# Nanobody design against a Pseudomonas DUF5666 protein

The target was a DUF5666 domain-containing protein from Pseudomonas.

Target sequence, possibly a single domain: MKFFLLIPALFSFAVSAAETPTPPGPNPMQFTGRFFTLAANDPLGQIKPPAKIGYTALVLDEQITVRTDIGNLVTTDRVQFTLDEGDSLPNGAKVKLECGFVMGAETQHHFEPLFCGQSKLTVLR

Starting nanobody, numbered sequentially and not by an antibody scheme: QLQLVESGGGLVQAGGSMRLSCAASRNRAQEPYGWHRQAPGKQRELVAKITQDRGLMADSVKGRFTISRDNTKNTVYLQMNSLKVEDTAVYYCAAPVMQTGNLYWGQGTQVTVSS

Modelled complex:
Amino acid sequence: MKFFLLIPALFSFAVSAAETPTPPGPNPMQFTGRFFTLAANDPLGQIKPPAKIGYTALVLDEQITVRTDIGNLVTTDRVQFTLDEGDSLPNGAKVKLECGFVMGAETQHHFEPLFCGQSKLTVLR
Amino acid sequence: QLQLVESGGGLVQAGGSMRLSCAASRNRAQEPYGWHRQAPGKQRELVAKITQDRGLMADSVKGRFTISRDNTKNTVYLQMNSLKVEDTAVYYCAAPVMQTGNLYWGQGTQVTVSS
């Protein structure tokens, strides 16, 4: 006698988090302006042959003064952020940028005086 | 995913000292860290930040707290001296990852200052 044991297939569901459970940073704020993909020189000169580094920023209608997470004041008309991988917008698109935190140009990754972290981008008309 | 593990919290008498540690799960030798705290019924506040080689303190802790790092251990320290009862809080390590704009938090460590 041959016994066939049928084992039911267990479906493994990969549950991707629809939202990050991370709390916002200490100084949430938002901006309205126009989206641009820009380019800057490599501040460390490590790229060979020499090439510019692409980054994304919001360009505002006028300069603003912002108190950063460490309490210093920054005056600028540009806010750098990170666009989600695979997303793109045309240059000049009108957007709202919501930030979980805002910091100054503190690293080699900063090309504008302000950086918006934990960003959420909403396209406006 | 970046993981941050705080340690070193506990109970201390006012005027005492304590050192908190934040160990990162991967190399962050030139990356920024922040120490934040949240007292009961209050909003979370930044108390210290370290960038490449410079530490910045909030006014409420300036002269009493010092931030430093050991890049060989991927660890950031908060040295807390002259502790006051109002320093009682959960202390959190935070680290932004600039490539994604994400902010990662540790689990928090309780600091309780008794009078």
């Amino acid at each position: 006698m041959k016994f066939f044991l049928l084992i039911p297939a267990l479906f493994s569901f990969a549950v991707s988090a629809a939202e990050t459970p991370t709390p916002p940073g200490p100084n949430p704020m938002q901006f309205t302006g126009r989206f641009f993909t820009l380019a800057a020189n490599d501040p460390l000169g490590q790229i060979k042959p020499p090439a510019k580094i692409g980054y994304t920023a919001l360009v505002l209608d006028e300069q603003i003064t912002v108190r950063t997470d460490i309490g210093n004041l920054v005056t600028t008309d540009r806010v750098q952020f990170t666009l989600d991988e695979g997303d793109s917008l045309p240059n000049g698109a009108k957007v709202k940028l919501e930030c979980g935190f805002v910091m100054g140009a503190e690293t080699q990754h900063h090309f504008e005086p302000l950086f918006c972290g934990q960003s959420k981008l909403t396209v406006l008309r | 995913q970046l993981q941050l593990v705080e340690s070193g919290g506990g109970l201390v008498q006012a005027g005492g000292s304590m050192r908190l540690s934040c160990a990162a799960s991967r190399n962050r030798a030139q990356e920024p860290y922040g120490w934040h705290r949240q007292a009961p019924g209050k909003q979370r506040e930044l108390v210290a930040k370290i960038t490449q080689d410079r530490g910045l303190m909030a006014d409420s802790v300036k002269g009493r707290f010092t931030i430093s790092r050991d890049n060989t251990k991927n660890t950031v320290y908060l040295q807390m001296n002259s502790l006051k009862v109002e320093d009682t809080a959960v202390y959190y390590c935070a680290a932004p990852v600039m490539q994604t704009g994400n902010l990662y938090w540790g689990q928090g460590t309780q600091v309780t200052v008794s009078s």

All structures were computed, and every binding outcome is a prediction from a modeled interface, not a measurement.

## Round 1: Position 98

The first replacement was M to R at position 98, in CDR3. The methionine had rested against target M103, H109, H110 and F115, with a backbone hydrogen bond to target T82.

The variant came out behind the starting design in the prediction and was dropped. It had no reliable bound pose. A charged arginine probably suited this largely nonpolar and aromatic patch poorly.

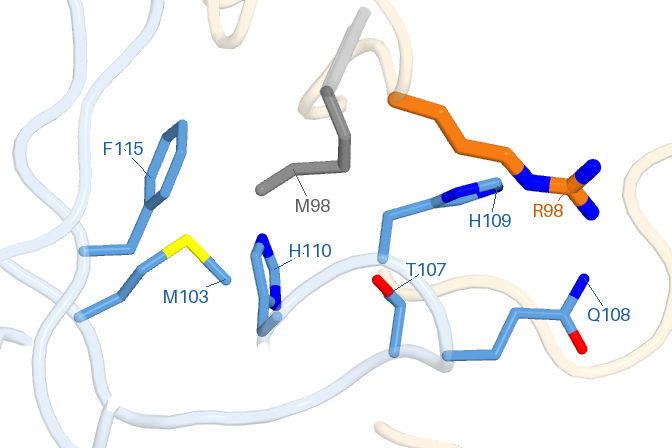
M to R at position 98, with the old side chain in gray, the new one in orange and target residues, including M103, H109, H110 and F115, in blue. Throughout, dashed lines are the polar contacts of just the one model drawn; some don't hold up in repeat predictions, and the text doesn't count them.

## Round 2: Positions 101 and 103

This round combined G to L at position 101 with L to Q at position 103, both in CDR3. The glycine had formed a backbone-to-backbone hydrogen bond with target Q118, and the leucine had touched target F101 and Q118.

Predicted affinity fell, so the starting design remained the current lead. The variant could not be placed with confidence. Crowding at the glycine site or loss of the leucine's nonpolar contact could each have been responsible.

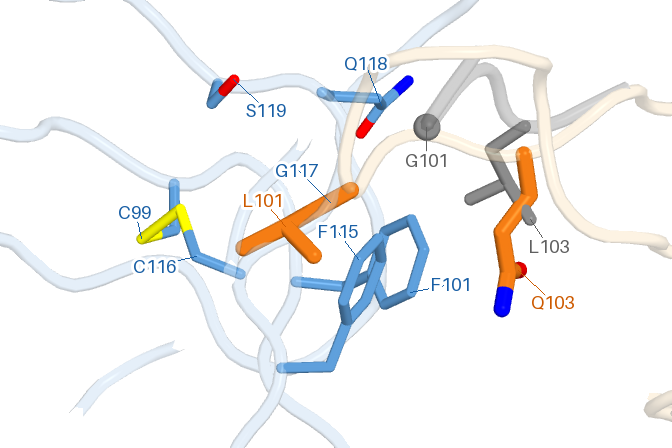
G to L at position 101 and L to Q at position 103, overlaid on the earlier pose near target F101, G117 and Q118.

## Round 3: Position 49

In CDR2, the replacement was K to Q at position 49. The lysine had formed salt bridges with target D69 and E106 and lain against target I70.

The change was predicted to be harmful and was not kept. No dependable complex emerged. Glutamine can form hydrogen bonds but carries no charge, so it probably could not stand in for lysine between these acidic residues.

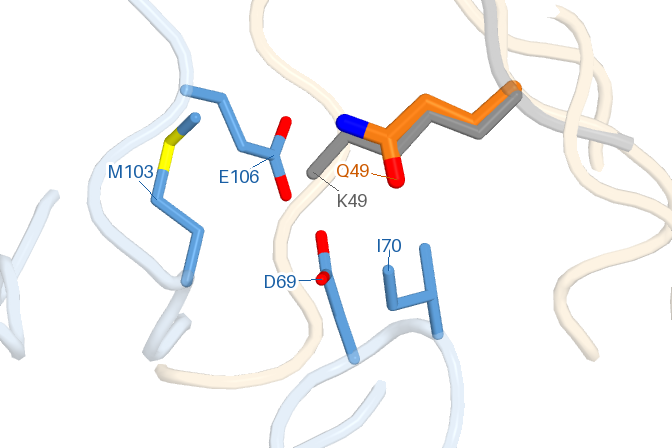
K to Q at position 49, overlaid on the earlier pose beside target D69, I70 and E106.

## Round 4: Position 98

Next came M to I at position 98, where the CDR3 methionine had contacted target M103, H109, H110 and F115 and bonded to target T82 through its backbone.

Predicted affinity rose, and this variant became the current lead. Isoleucine kept all of those contacts, while binder R44 gained packing against target P23 and binder Q99 against target H109. The branched, less flexible side chain may have steadied the loop while keeping the site nonpolar.

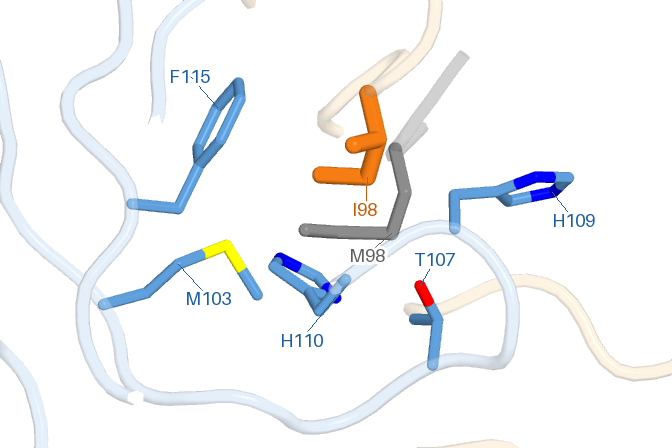
M to I at position 98, with target M103, H109, H110 and F115.

## Round 5: Positions 98 and 103

I to Q at position 98 was paired with L to T at position 103. In CDR3, the isoleucine had covered target M103, H109, H110 and F115, and the leucine had leaned on target F101.

The pair was predicted to be highly damaging and was discarded. Its binding pose was uncertain. Both replacements put polar groups where hydrocarbon had met the target, a plausible cause, although their effects could not be separated.

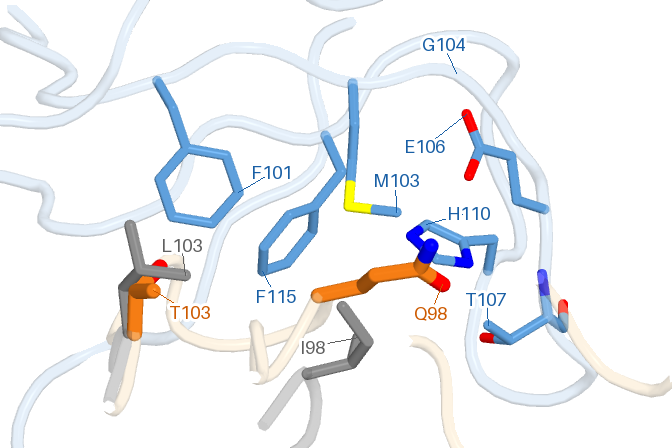
I to Q at position 98 and L to T at position 103, overlaid on the earlier pose near target F101, M103, H110 and F115.

## Round 6: Position 98

I to S at position 98 was tried alone, altering the CDR3 side chain that met target M103, H109, H110 and F115.

Predicted affinity fell steeply, and I98 stayed. No trustworthy pose was found. Serine is small and polar, and it presumably left much of this patch uncovered.

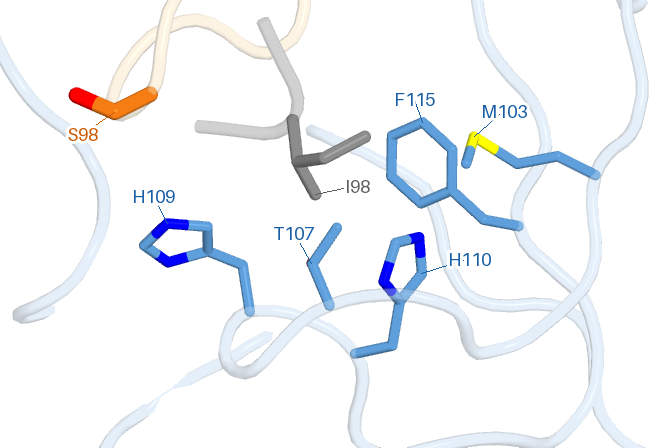
I to S at position 98, overlaid on the earlier pose with target M103, H109, H110 and F115.

## Round 7: Position 101

The replacement was G to I at position 101, the CDR3 residue whose backbone had paired with that of target Q118.

In the prediction, the variant came out far behind the current lead and was set aside. It lacked a convincing bound arrangement. A bulky, branched residue may have blocked the close approach of the backbones.

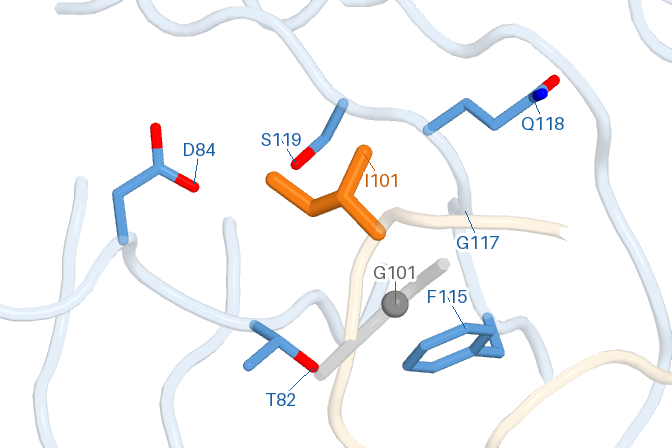
G to I at position 101, overlaid on the earlier pose near target F115, G117 and Q118.

## Round 8: Position 101

G to D at position 101 put a short acidic side chain at the same site, where glycine had hydrogen-bonded to the backbone of target Q118.

This was predicted to be very harmful, so glycine was retained. The complex could not be modeled reliably. Since both nonpolar and charged residues fared badly here, the site probably depended on glycine's small size or its unusual backbone freedom.

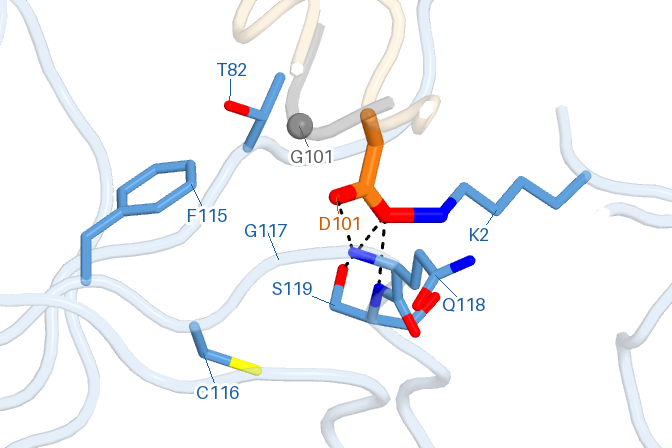
G to D at position 101, with target T82, F115, G117 and Q118.

## Round 9: Position 100

This round made the replacement T to I at position 100, in CDR3. The threonine had only grazed target T82.

Predicted affinity fell, leaving the current lead unchanged. Isoleucine made the same marginal contact, and binder P96 gained packing against target M103. The contacts did not explain the decline.

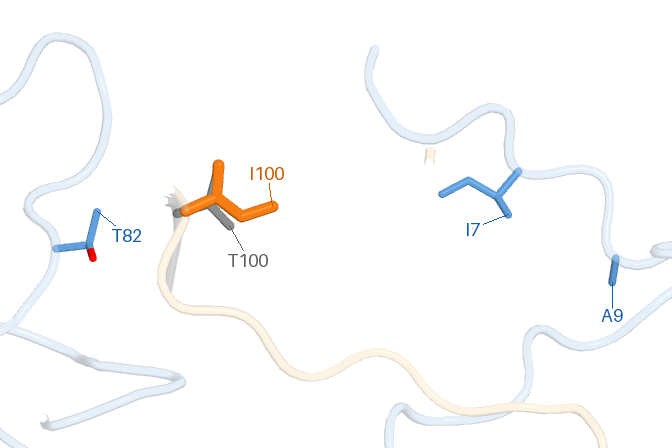
T to I at position 100, with target I7, A9 and T82.

## Round 10: Position 49

K to V at position 49 changed the CDR2 lysine that had bridged target D69 and E106 and touched target I70.

The replacement was predicted to be severely damaging, and K49 was kept. No credible pose was obtained. Together with the glutamine result, this suggested that the site needed a positive charge with enough reach to meet the acidic side chains.

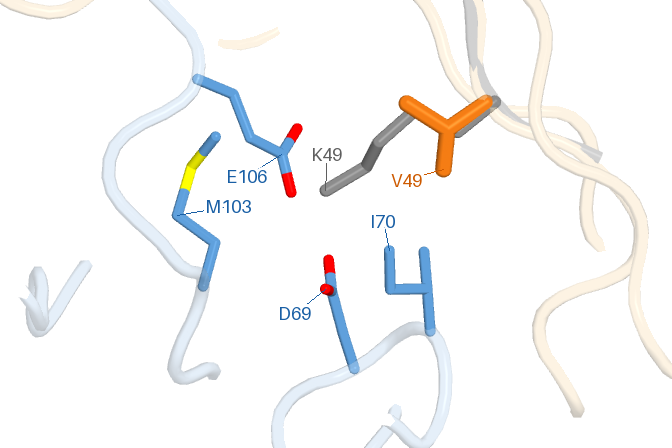
K to V at position 49, overlaid on the earlier pose beside target D69, I70 and E106.

## Round 11: Positions 51 and 96

T to Y at position 51, in CDR2, came with P to F at position 96, in CDR3. The threonine had touched target E106, and the proline target F101.

The pair came out ahead in the prediction and joined I98 in the current lead. Y51 lay against target T107 and hydrogen-bonded to target Q108, while F96 reached target F101, M103, H110 and F115. Binder I98 gained contact with target T107 but lost its packing against target M103 and its backbone bond to target T82. Binder P32 no longer met target T107.

The phenyl ring probably filled the nonpolar patch more fully, and the tyrosine may have secured the neighboring target loop. Neither replacement was tested alone, so the credit could not be divided.

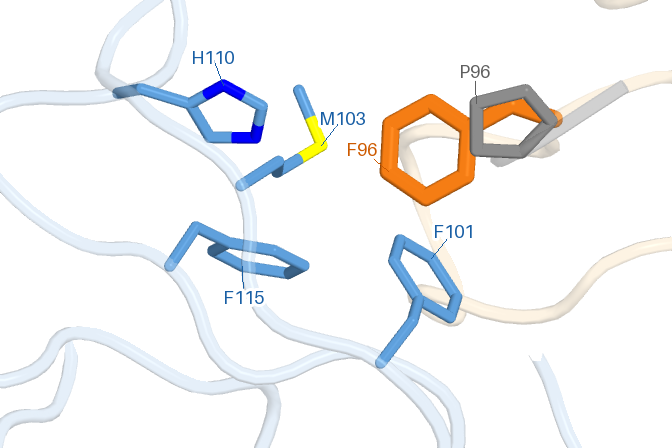
P to F at position 96, with target F101, M103, H110 and F115.

## Round 12: Position 55

The replacement was G to T at position 55, a CDR2 residue with no persistent target contact.

Predicted affinity fell sharply, and the glycine stayed. The variant had no well-defined pose, so contacts offered no explanation. One possibility was that CDR2 needed a backbone shape that glycine adopts easily and threonine does not.

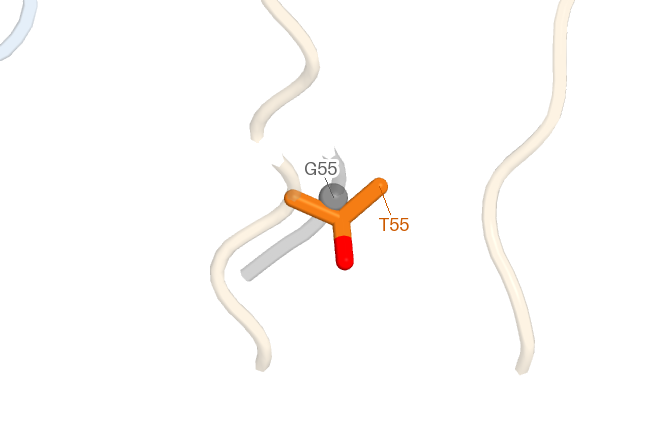
G to T at position 55, overlaid on the earlier pose, with no target residue near enough to be drawn.

## Round 13: Position 103

L to M at position 103 exchanged one nonpolar CDR3 residue for another. In the current lead, the leucine rested on target F101.

The variant came out behind in the prediction and was not carried forward. Methionine touched target F101 and Q118, binder F96 gained target G117, and binder I98 recovered its backbone bond to target T82. However, F96 lost target M103 and H110, and binder G101 lost its backbone bond with target Q118. Those losses apparently outweighed the gains.

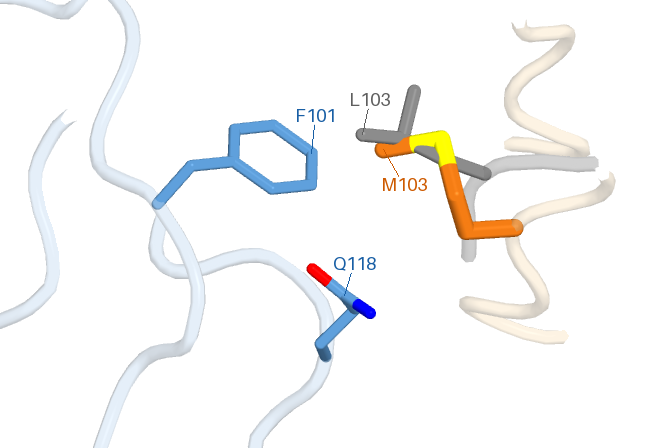
L to M at binder position 103, with target F101 and Q118.

## Round 14: Positions 51 and 96

This round joined Y to K at position 51 with F to S at position 96. The CDR2 tyrosine had engaged target T107 and Q108, and the CDR3 phenylalanine had contacted target F101, M103, H110 and F115.

Together they were predicted to be strongly harmful, and neither was adopted. The binder could not be positioned reliably. Removing the rings likely cost much of the packing, though the share of each remained unknown.

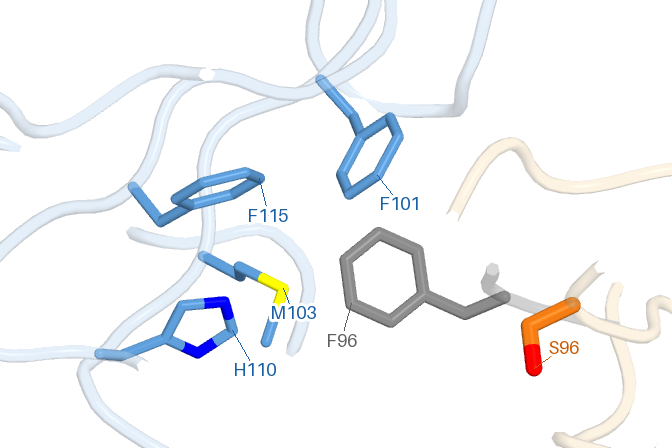
F to S at position 96, overlaid on the earlier pose near target F101, M103, H110 and F115.

## Round 15: Position 99

In CDR3, the replacement was Q to F at position 99. In the current lead, the glutamine only brushed target T82.

The change was predicted to be advantageous, and F99 entered the current lead. It too made only glancing contact with target T82, while binder K49 gained packing against target I70. An indirect effect on loop shape or seating was possible, but the local contacts did not account for the gain.

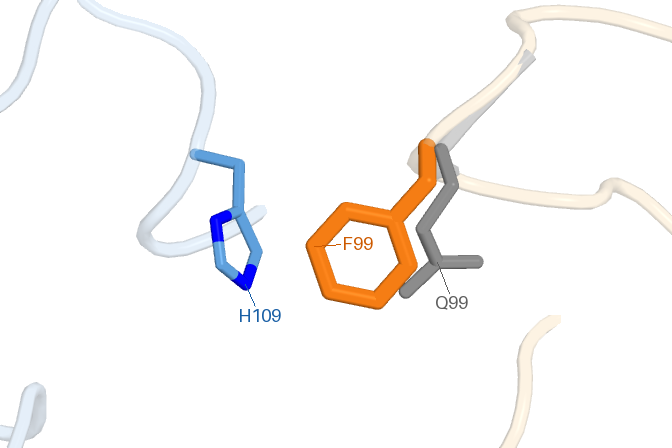
Q to F at position 99, with target H109.

## Round 16: Position 103

L to M at position 103 was tested with F99 now in place. The CDR3 leucine still lay against target F101.

Predicted affinity fell by a wide margin, so L103 remained. Methionine contacted target F101 and Q118, but binder F96 lost target H110, and binder G101 lost its backbone bond with target Q118. The same losses had appeared in round 13, suggesting that the longer side chain disturbed its neighbors' fit.

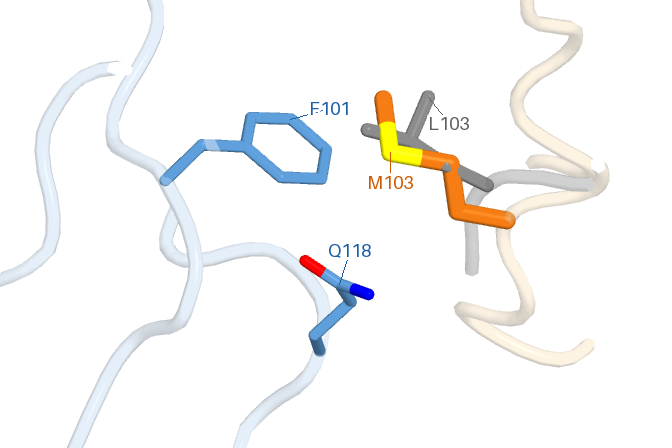
L to M at binder position 103, shown beside target F101 and Q118.

## Round 17: Positions 51 and 98

Y to H at position 51 was combined with I to L at position 98. The CDR2 tyrosine had touched target T107 and hydrogen-bonded to target Q108, and the CDR3 isoleucine had met target T107 and H109.

The prediction put this variant far behind the current lead, and it was dropped. No dependable pose resulted. Histidine's shorter reach or leucine's different branching may have spoiled a close fit, but the round could not distinguish them.

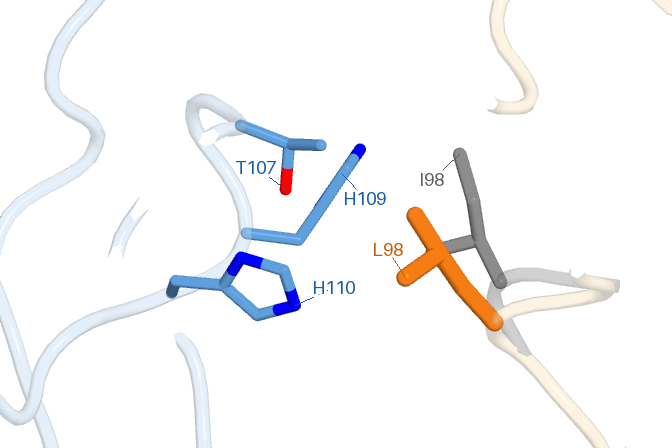
I to L at position 98, with target T107, H109 and H110.

## The final design

The best design was the one from round 15, which came out far ahead of the start in the prediction and had a confidently modeled interface. It carried T to Y at position 51, P to F at position 96, M to I at position 98 and Q to F at position 99.

Final sequence: QLQLVESGGGLVQAGGSMRLSCAASRNRAQEPYGWHRQAPGKQRELVAKIYQDRGLMADSVKGRFTISRDNTKNTVYLQMNSLKVEDTAVYYCAAFVIFTGNLYWGQGTQVTVSS

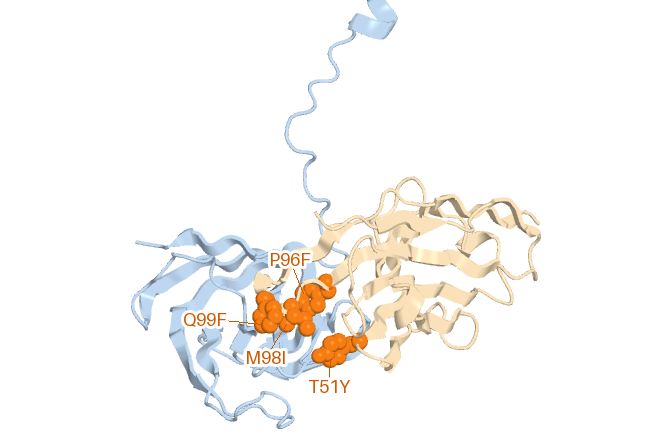
The whole final complex, with the target in pale blue, the binder in pale orange and the side chains that differ from the start as orange spheres.

## What the predictions favored for this target

The predictions favored a nonpolar CDR3 over the target patch formed by F101, M103, H110 and F115. In the best design, aromatic F96 covered that patch, L103 rested on target F101, and I98 met target T107 and H109. Glycine was preferred at binder position 101, where the backbone paired with target Q118. F99 was also favored, for unclear reasons.

In CDR2, the preference was for positively charged K49 between target D69 and E106. Y51, favored together with F96, supplied a ring against target T107 and a hydrogen bond to target Q108. Framework residues H36, R44, L46 and W105 added packing around target P23, P26, D69 and I70, but were never varied.

The predictions argued against polar or charged residues at binder position 98, removing the charge at 49, replacing the glycines at 55 and 101, isoleucine at 100 and methionine at 103. They also disfavored losing the rings at 51 and 96 together. Even chemically similar replacements could lower predicted affinity, so shape and the effect on neighboring contacts appeared to matter alongside side-chain chemistry.